# Shaping a minibinder for a DUF1320 protein

The target is a DUF1320 domain-containing protein from a Planctomycetota bacterium, and the sequence shown may cover just one domain. Its binding site is mostly helical, mixing charged side chains with nonpolar patches.

Target sequence: MAFQRGHALVPSVVRVVQLTGAQDLKNLEATGELNLTDLLVTASDAIFDRLVADGLTPGALANPEVYERAVAFQFLGILAAQGYLDGQETAQSVAERQFELSDRYYEQVRPRVRGGDAPRTATEAMPEVMNVTPTPLLGGRP

The binder is an 88-residue minibinder that meets the site mainly through its first two helices.

Starting binder: MSIKYLKIKIKRAKESLGNPQVLKDYISQLFYIQKKILKDGEKRSDEELEIVLESVKFAIDNEPNAKNIKDYKKEYKEVKKILEKRKQ

The two are predicted to dock like this:
Amino acid sequence: MAFQRGHALVPSVVRVVQLTGAQDLKNLEATGELNLTDLLVTASDAIFDRLVADGLTPGALANPEVYERAVAFQFLGILAAQGYLDGQETAQSVAERQFELSDRYYEQVRPRVRGGDAPRTATEAMPEVMNVTPTPLLGGRP
Amino acid sequence: MSIKYLKIKIKRAKESLGNPQVLKDYISQLFYIQKKILKDGEKRSDEELEIVLESVKFAIDNEPNAKNIKDYKKEYKEVKKILEKRKQ
């Protein structure tokens, strides 16, 4: 059973490779030695716990996906600390670098709260007529 | 890195005492958070440093890898030194 955090952003291993370039994960997944999904949930929980510490409610975010990279690098830090990432350095040093990247991505993004940041939601929910009626060059439903 | 985040992670780690693999993952995260907080350790309040001591002590008590315990004990002593200097 995966963690029951509900609504948490938990990227797939493939997505983590795309976001980070950590090709080692493909080999690690193939060994079957670890439950990478459980570790990804742990990394997601860490980022969302950090949001709680910062005064946010993760379930209320309109844009939780902006934290995908922070989760991905948090996950890599956990793996590195356990010695599961290749490197020319110690496991601790590799882990610290991944955790630092996670920190940077966390701090670069701006959370939005549904309803609490109403101008962005109400104003940017401009009439979907304009967005759904693509101003077709054919003069359809503009 | 905030003390509030460290407190949440300490709580999560204590809740994981029955699961050695998850506990190990939390201890590694605790150590990173502590190091980030301690970069400005001279500026932290005594209350904040006591929370760091609680976290480091938890790691010392529960870390399965003896080699890691040396690093945790070293950090513990460094924080204690800061607090002892402030008693003057």

All structures and binding effects here are computed, not measured, and may be mistaken. Each candidate is made from the current lead, the best design so far, and compared with it. Changes always refer to binder residues.

## The tyrosines and helix 1

We begin with Y32R in helix 2. The tyrosine rests against target E96, F99, E100 and D103 and hydrogen-bonds to D103. Carrying Y32R, the binder is predicted to attach much less firmly. No reliable bound pose emerges. Arginine might seem suited to these acidic neighbors, but it probably replaces the ring's packing poorly.

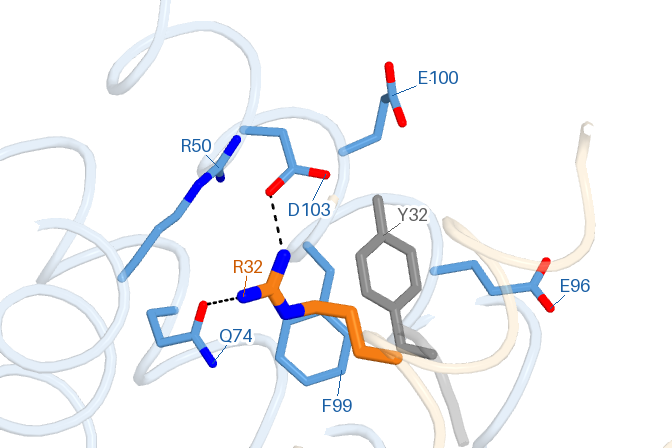
Y32R near target E96, F99, E100 and D103, with the old side chain gray, the new one orange and target residues blue. Throughout, dashed lines are the polar contacts of just the one model drawn; the description keeps to bonds found in a majority of the models.

Y5V changes a helix 1 tyrosine that lies against target A46, D49 and R50 and hydrogen-bonds to the A46 backbone. Predicted binding, given Y5V, drops. The binder's placement becomes uncertain, perhaps because valine has neither the reach nor the hydroxyl.

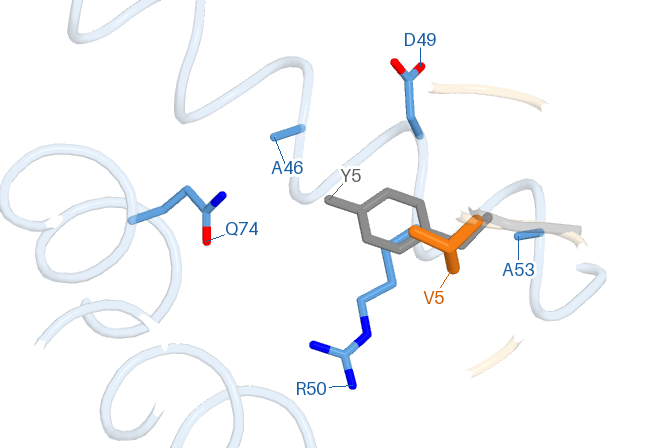
Y5V, overlaid on the earlier design's pose, beside target A46, D49 and R50.

Y5G removes that same side chain altogether. Should the binder carry Y5G, its affinity is expected to fall sharply. Again there is no dependable pose. Glycine offers nothing to pack and also tends to destabilize helices.

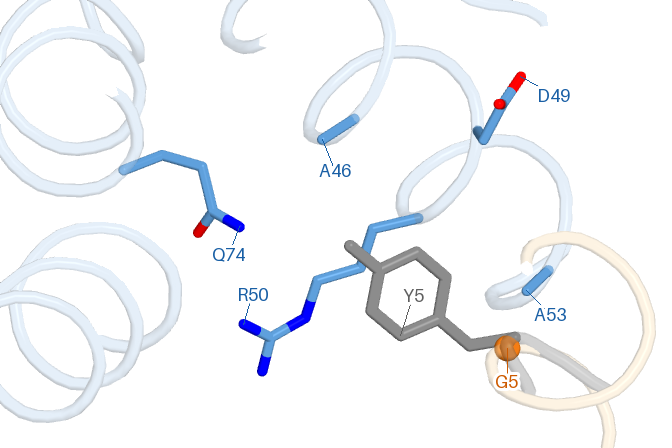
Y5G with target A46, D49 and R50.

I8R replaces a helix 1 isoleucine touching target D49, V52 and A53. The change makes modelled binding about the same. Arginine keeps the D49 and V52 contacts and forms a salt bridge with D49, but leaves A53, while binder K24 loses its hydrogen bond to target Q82. Gains and losses may cancel.

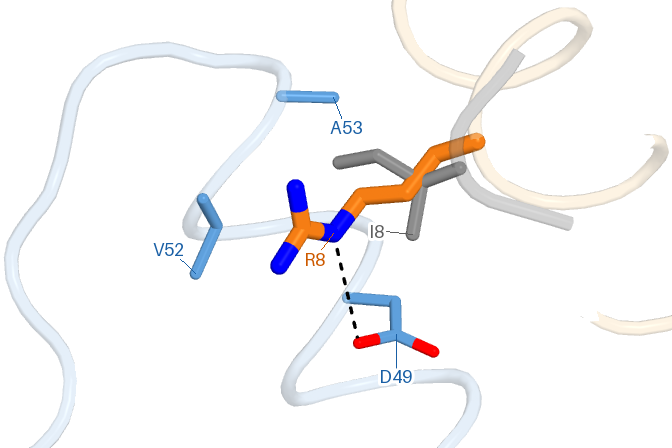
I8R with target D49, V52 and A53.

## Helix 2 and the N terminus

D25E, F31L and Y32N come together in helix 2, where D25 touches target I78, F31 touches Q92, and Y32 spans the patch around F99. Carrying all three, the binder is predicted to attach about as firmly as before. E25 adds contact with target L39 and T42, hydrogen-bonding to T42, while L31 has no stable partner and N32 keeps only F99. Binder K9 gains a salt bridge to target D49, but K24 and Q29 lose hydrogen bonds. Y32 is thus replaceable in this combination, possibly through compensation.

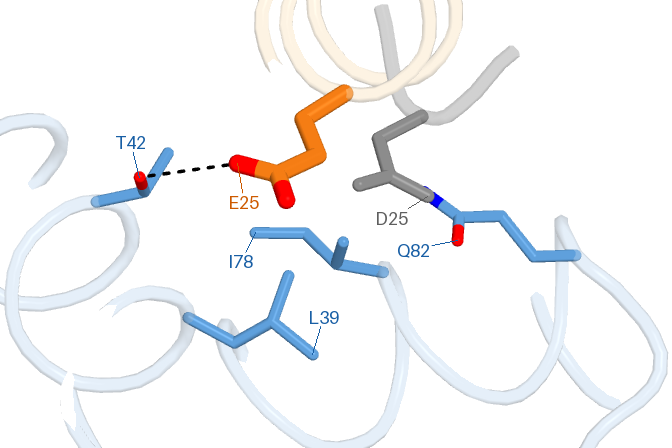
D25E with target L39, T42, I78 and Q82.

The next candidate combines M1F, Y5F and S28A. M1, in the N-terminal loop, leans on target R50, Y5 bonds to the target's A46 backbone, and S28 in helix 2 grazes target A81, Q82 and F99. Computed binding, given this trio, drops. No trustworthy pose results. The missing tyrosine hydroxyl is a plausible cause, though the changes cannot be separated.

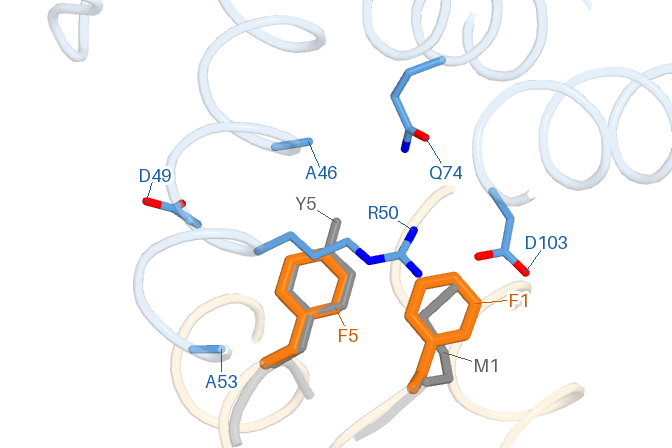
Y5F and M1F near target A46, D49, R50 and A53.

M1Q, K4M and K24Y alter residues that meet target R50, A53 and Q82 respectively, the last through a hydrogen bond. Should the binder carry them, its predicted affinity falls steeply. The pose is unresolved, so no individual change can be blamed.

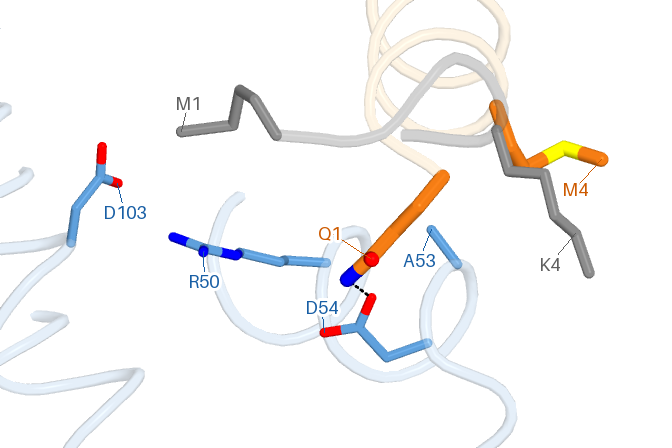
K4M and M1Q near target R50, A53 and D54.

M1E alone puts an acid where methionine touches target R50. M1E makes predicted binding much weaker. We might expect a salt bridge, but no convincing pose forms. Losing nonpolar contact, or adding negative charge near target D54, could be responsible.

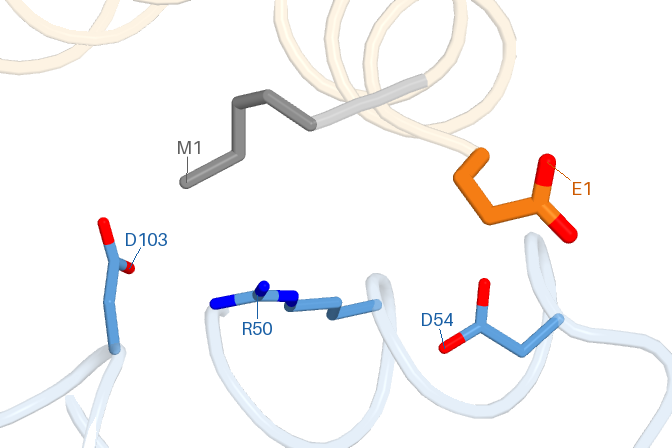
M1E, overlaid on the earlier design's pose, near target R50 and D54.

## Around target Q92, R50 and the acidic patch

F31K replaces the helix 2 phenylalanine lying against target Q92. Carrying F31K, the binder is expected to attach more firmly, and this candidate becomes the current lead. Lysine keeps the Q92 contact, and binder S28 gains a hydrogen bond to that residue, although K24 lets go of target Q82. A flexible, positive side chain may suit this polar edge of an acidic surface.

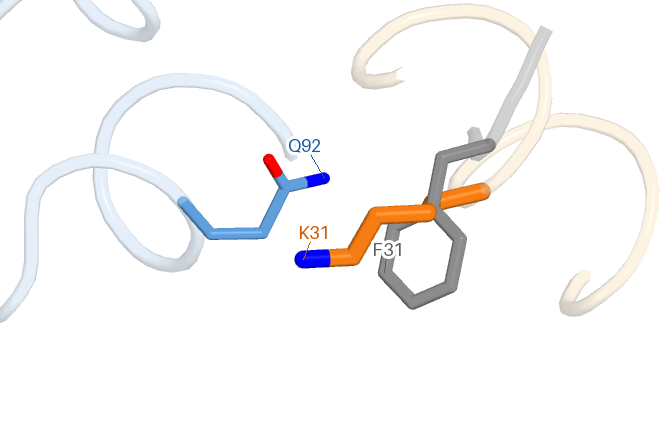
F31K with target Q92.

S28E changes the serine now hydrogen-bonded to target Q92. Modelled binding, given S28E, drops. Glutamate touches target A81 instead, and binder Q29 loses contact with target F99. The larger, charged side chain probably fits this spot poorly.

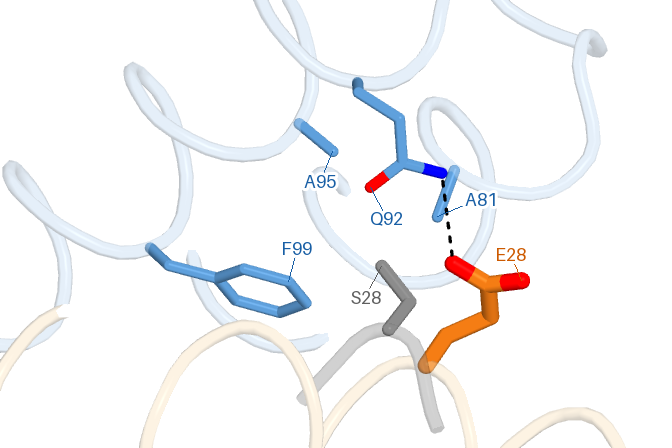
S28E with target A81, Q92, A95 and F99.

Y5H, K24I and K36R arrive together. Y5 still bonds to the target's A46 backbone, K24 only brushes target A81 and Q82, and K36 in helix 2 pairs with target E100. Should the binder carry these changes, its computed affinity falls. H5 retains only target R50, I24 hardly reaches the target, and R36 switches its salt bridge to target D103. Loss of the tyrosine's contacts is a likely contributor, though it is not isolated here.

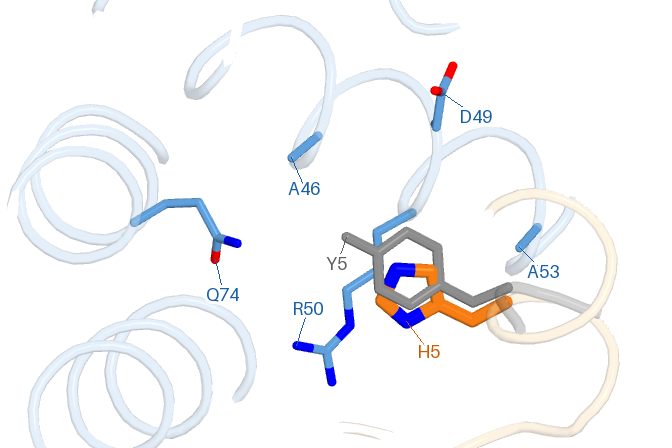
Y5H with target A46, D49 and R50.

Next come D25N, K35E and K36E. D25 touches target I78 and hydrogen-bonds to Q82, while the helix 2 lysines form salt bridges with target E96 and E100. The combination makes predicted binding far weaker. N25 preserves the aspartate's contacts, but E35 faces target E96, and E36 faces E100 and D103. Turning attraction into repulsion is the likeliest explanation.

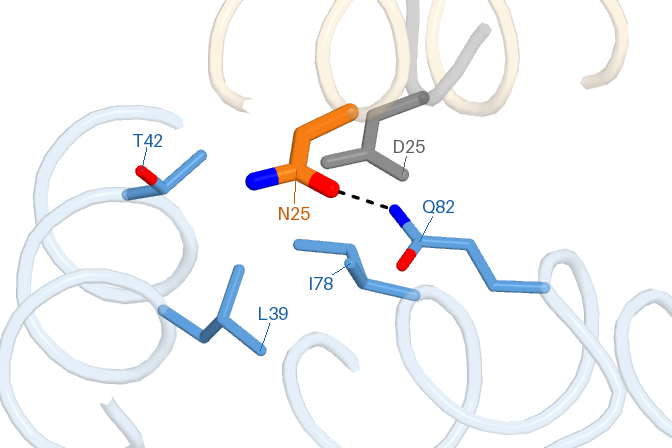
D25N with target L39, T42, I78 and Q82.

Y5W puts a larger ring in place of the tyrosine that meets target A46, D49 and R50. Carrying Y5W, the binder is predicted to attach far less firmly. Tryptophan keeps only R50, and binder M1 loses its own contact there. Since smaller and larger replacements both fare poorly, tyrosine's particular shape and hydroxyl seem to matter.

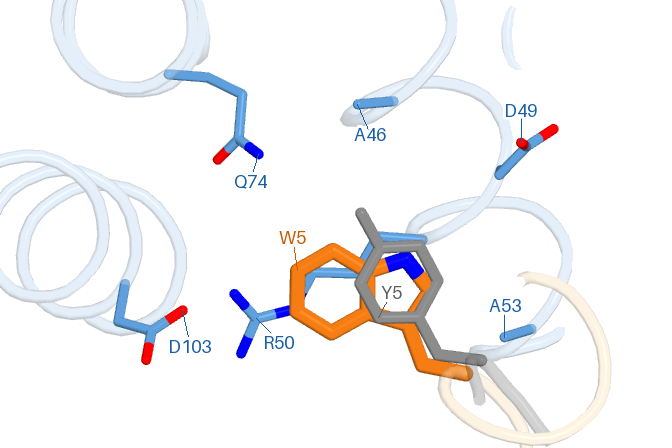
Y5W with target A46, D49, R50 and A53.

K36D reverses the charge of the lysine paired with target E100. Expected binding, given K36D, drops sharply. The salt bridge disappears, aspartate sits near target D103, and binder Y32 loses its hydrogen bond to D103. This single change supports the idea that the patch repels acids.

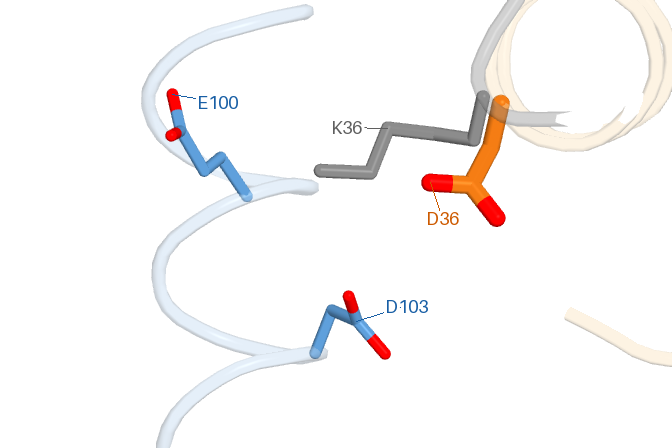
K36D with target E100 and D103.

K35M neutralizes the lysine paired with target E96. Should the binder carry K35M, its modelled affinity falls. Methionine still touches E96 but cannot form a salt bridge, suggesting that the charge itself is useful.

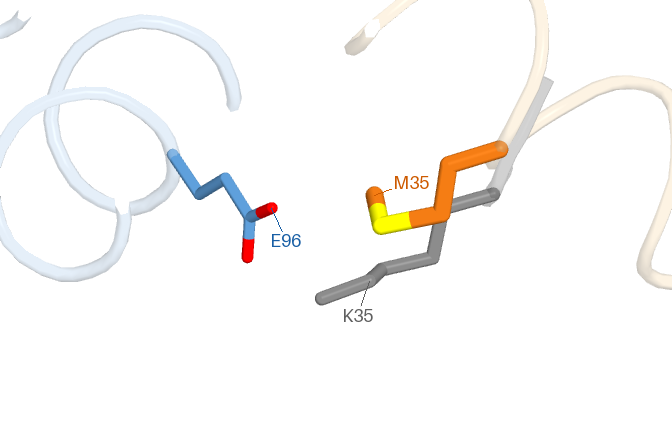
K35M with target E96.

## Around target A46, T42 and I78

K9M changes a helix 1 lysine that scarcely reaches target A46. K9M makes predicted binding much stronger, and the candidate becomes the current lead. Methionine settles against A46, and binder K24 and Y26 regain contact with target Q82 and T42, although S28 and Y32 lose hydrogen bonds. A nonpolar side chain probably covers alanine's methyl group better than a charged one does.

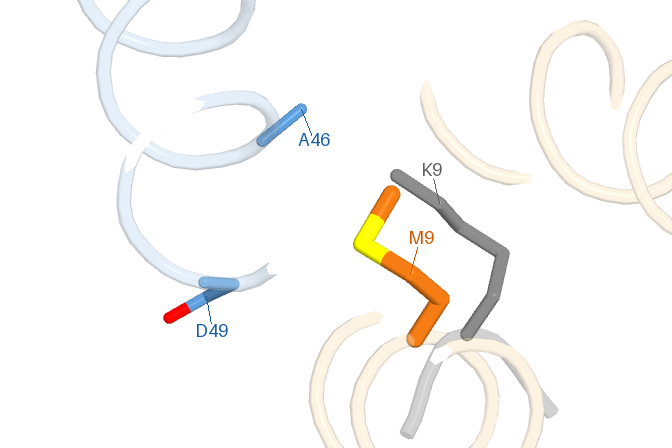
K9M with target A46 and D49.

V22K, D25N and V56A form the next candidate. V22 in helix 2 skims target T42, D25 touches target L39 and I78 and hydrogen-bonds to Q82, and V56 in helix 3 has no lasting target contact. Carrying these changes, the binder is predicted to attach more firmly, so they join the current lead. K22 and A56 add no real contact, N25 keeps only I78, and binder Y32 recovers its bond to target D103. The contacts do not clearly explain the gain. A more positive net charge may help, but no single change can take the credit.

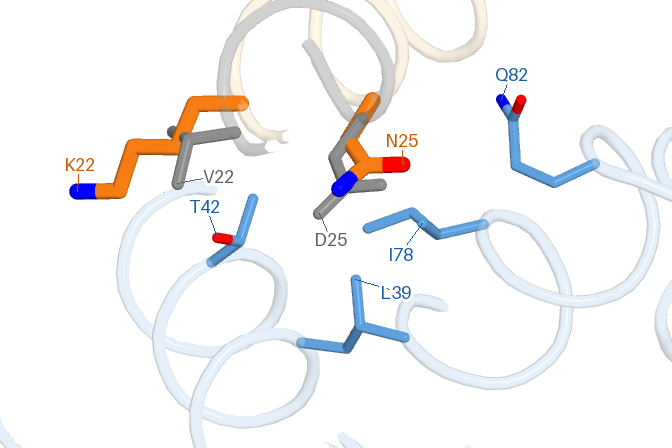
D25N and V22K near target L39, T42, I78 and Q82.

Q29E alters a helix 2 glutamine that hydrogen-bonds to target Q74 and lies against I78 and F99. Computed binding, given Q29E, drops. All those contacts persist, and binder N25 even gains a hydrogen bond to target Q82. The cost may lie in partly burying a charge beside nonpolar residues.

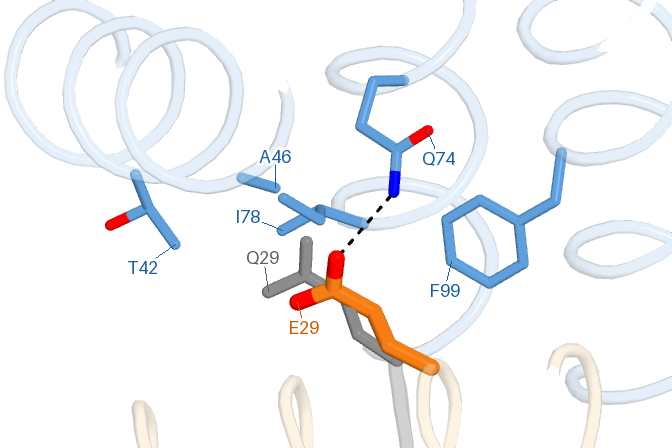
Q29E with target Q74, I78 and F99.

## The interface as a whole

The best design carries K9M, V22K, D25N, F31K and V56A. It is predicted to bind far better than the starting binder, with a confidently modelled interface.

Final binder: MSIKYLKIMIKRAKESLGNPQKLKNYISQLKYIQKKILKDGEKRSDEELEIVLESAKFAIDNEPNAKNIKDYKKEYKEVKKILEKRKQ

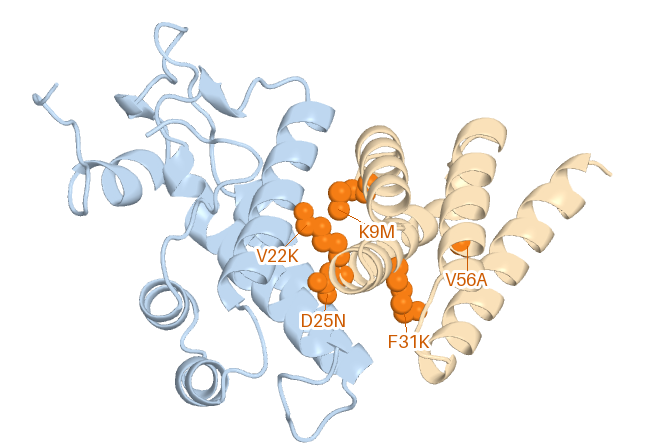
The final complex, with the target pale blue, the binder pale orange and side chains that differ from the start as orange spheres.

On helix 1, the predictions favor tyrosine at position 5, bonded to the target's A46 backbone, and methionine at 9, covering A46. Position 8 accepts isoleucine or arginine beside target D49 and V52. Just before the helix, M1 is best left against target R50.

On helix 2, they favor serine over glutamate at 28, neutral glutamine at 29 against target Q74, I78 and F99, and lysine at 31 beside target Q92. Tyrosine at 32 suits the target's F99 patch, though asparagine is tolerated alongside other changes. Lysines at 35 and 36 complement target E96, E100 and D103.

The predictions argue against replacing Y5, putting arginine at 32, removing the charge at 35, or introducing acids at binder positions 1, 28, 29 or 36.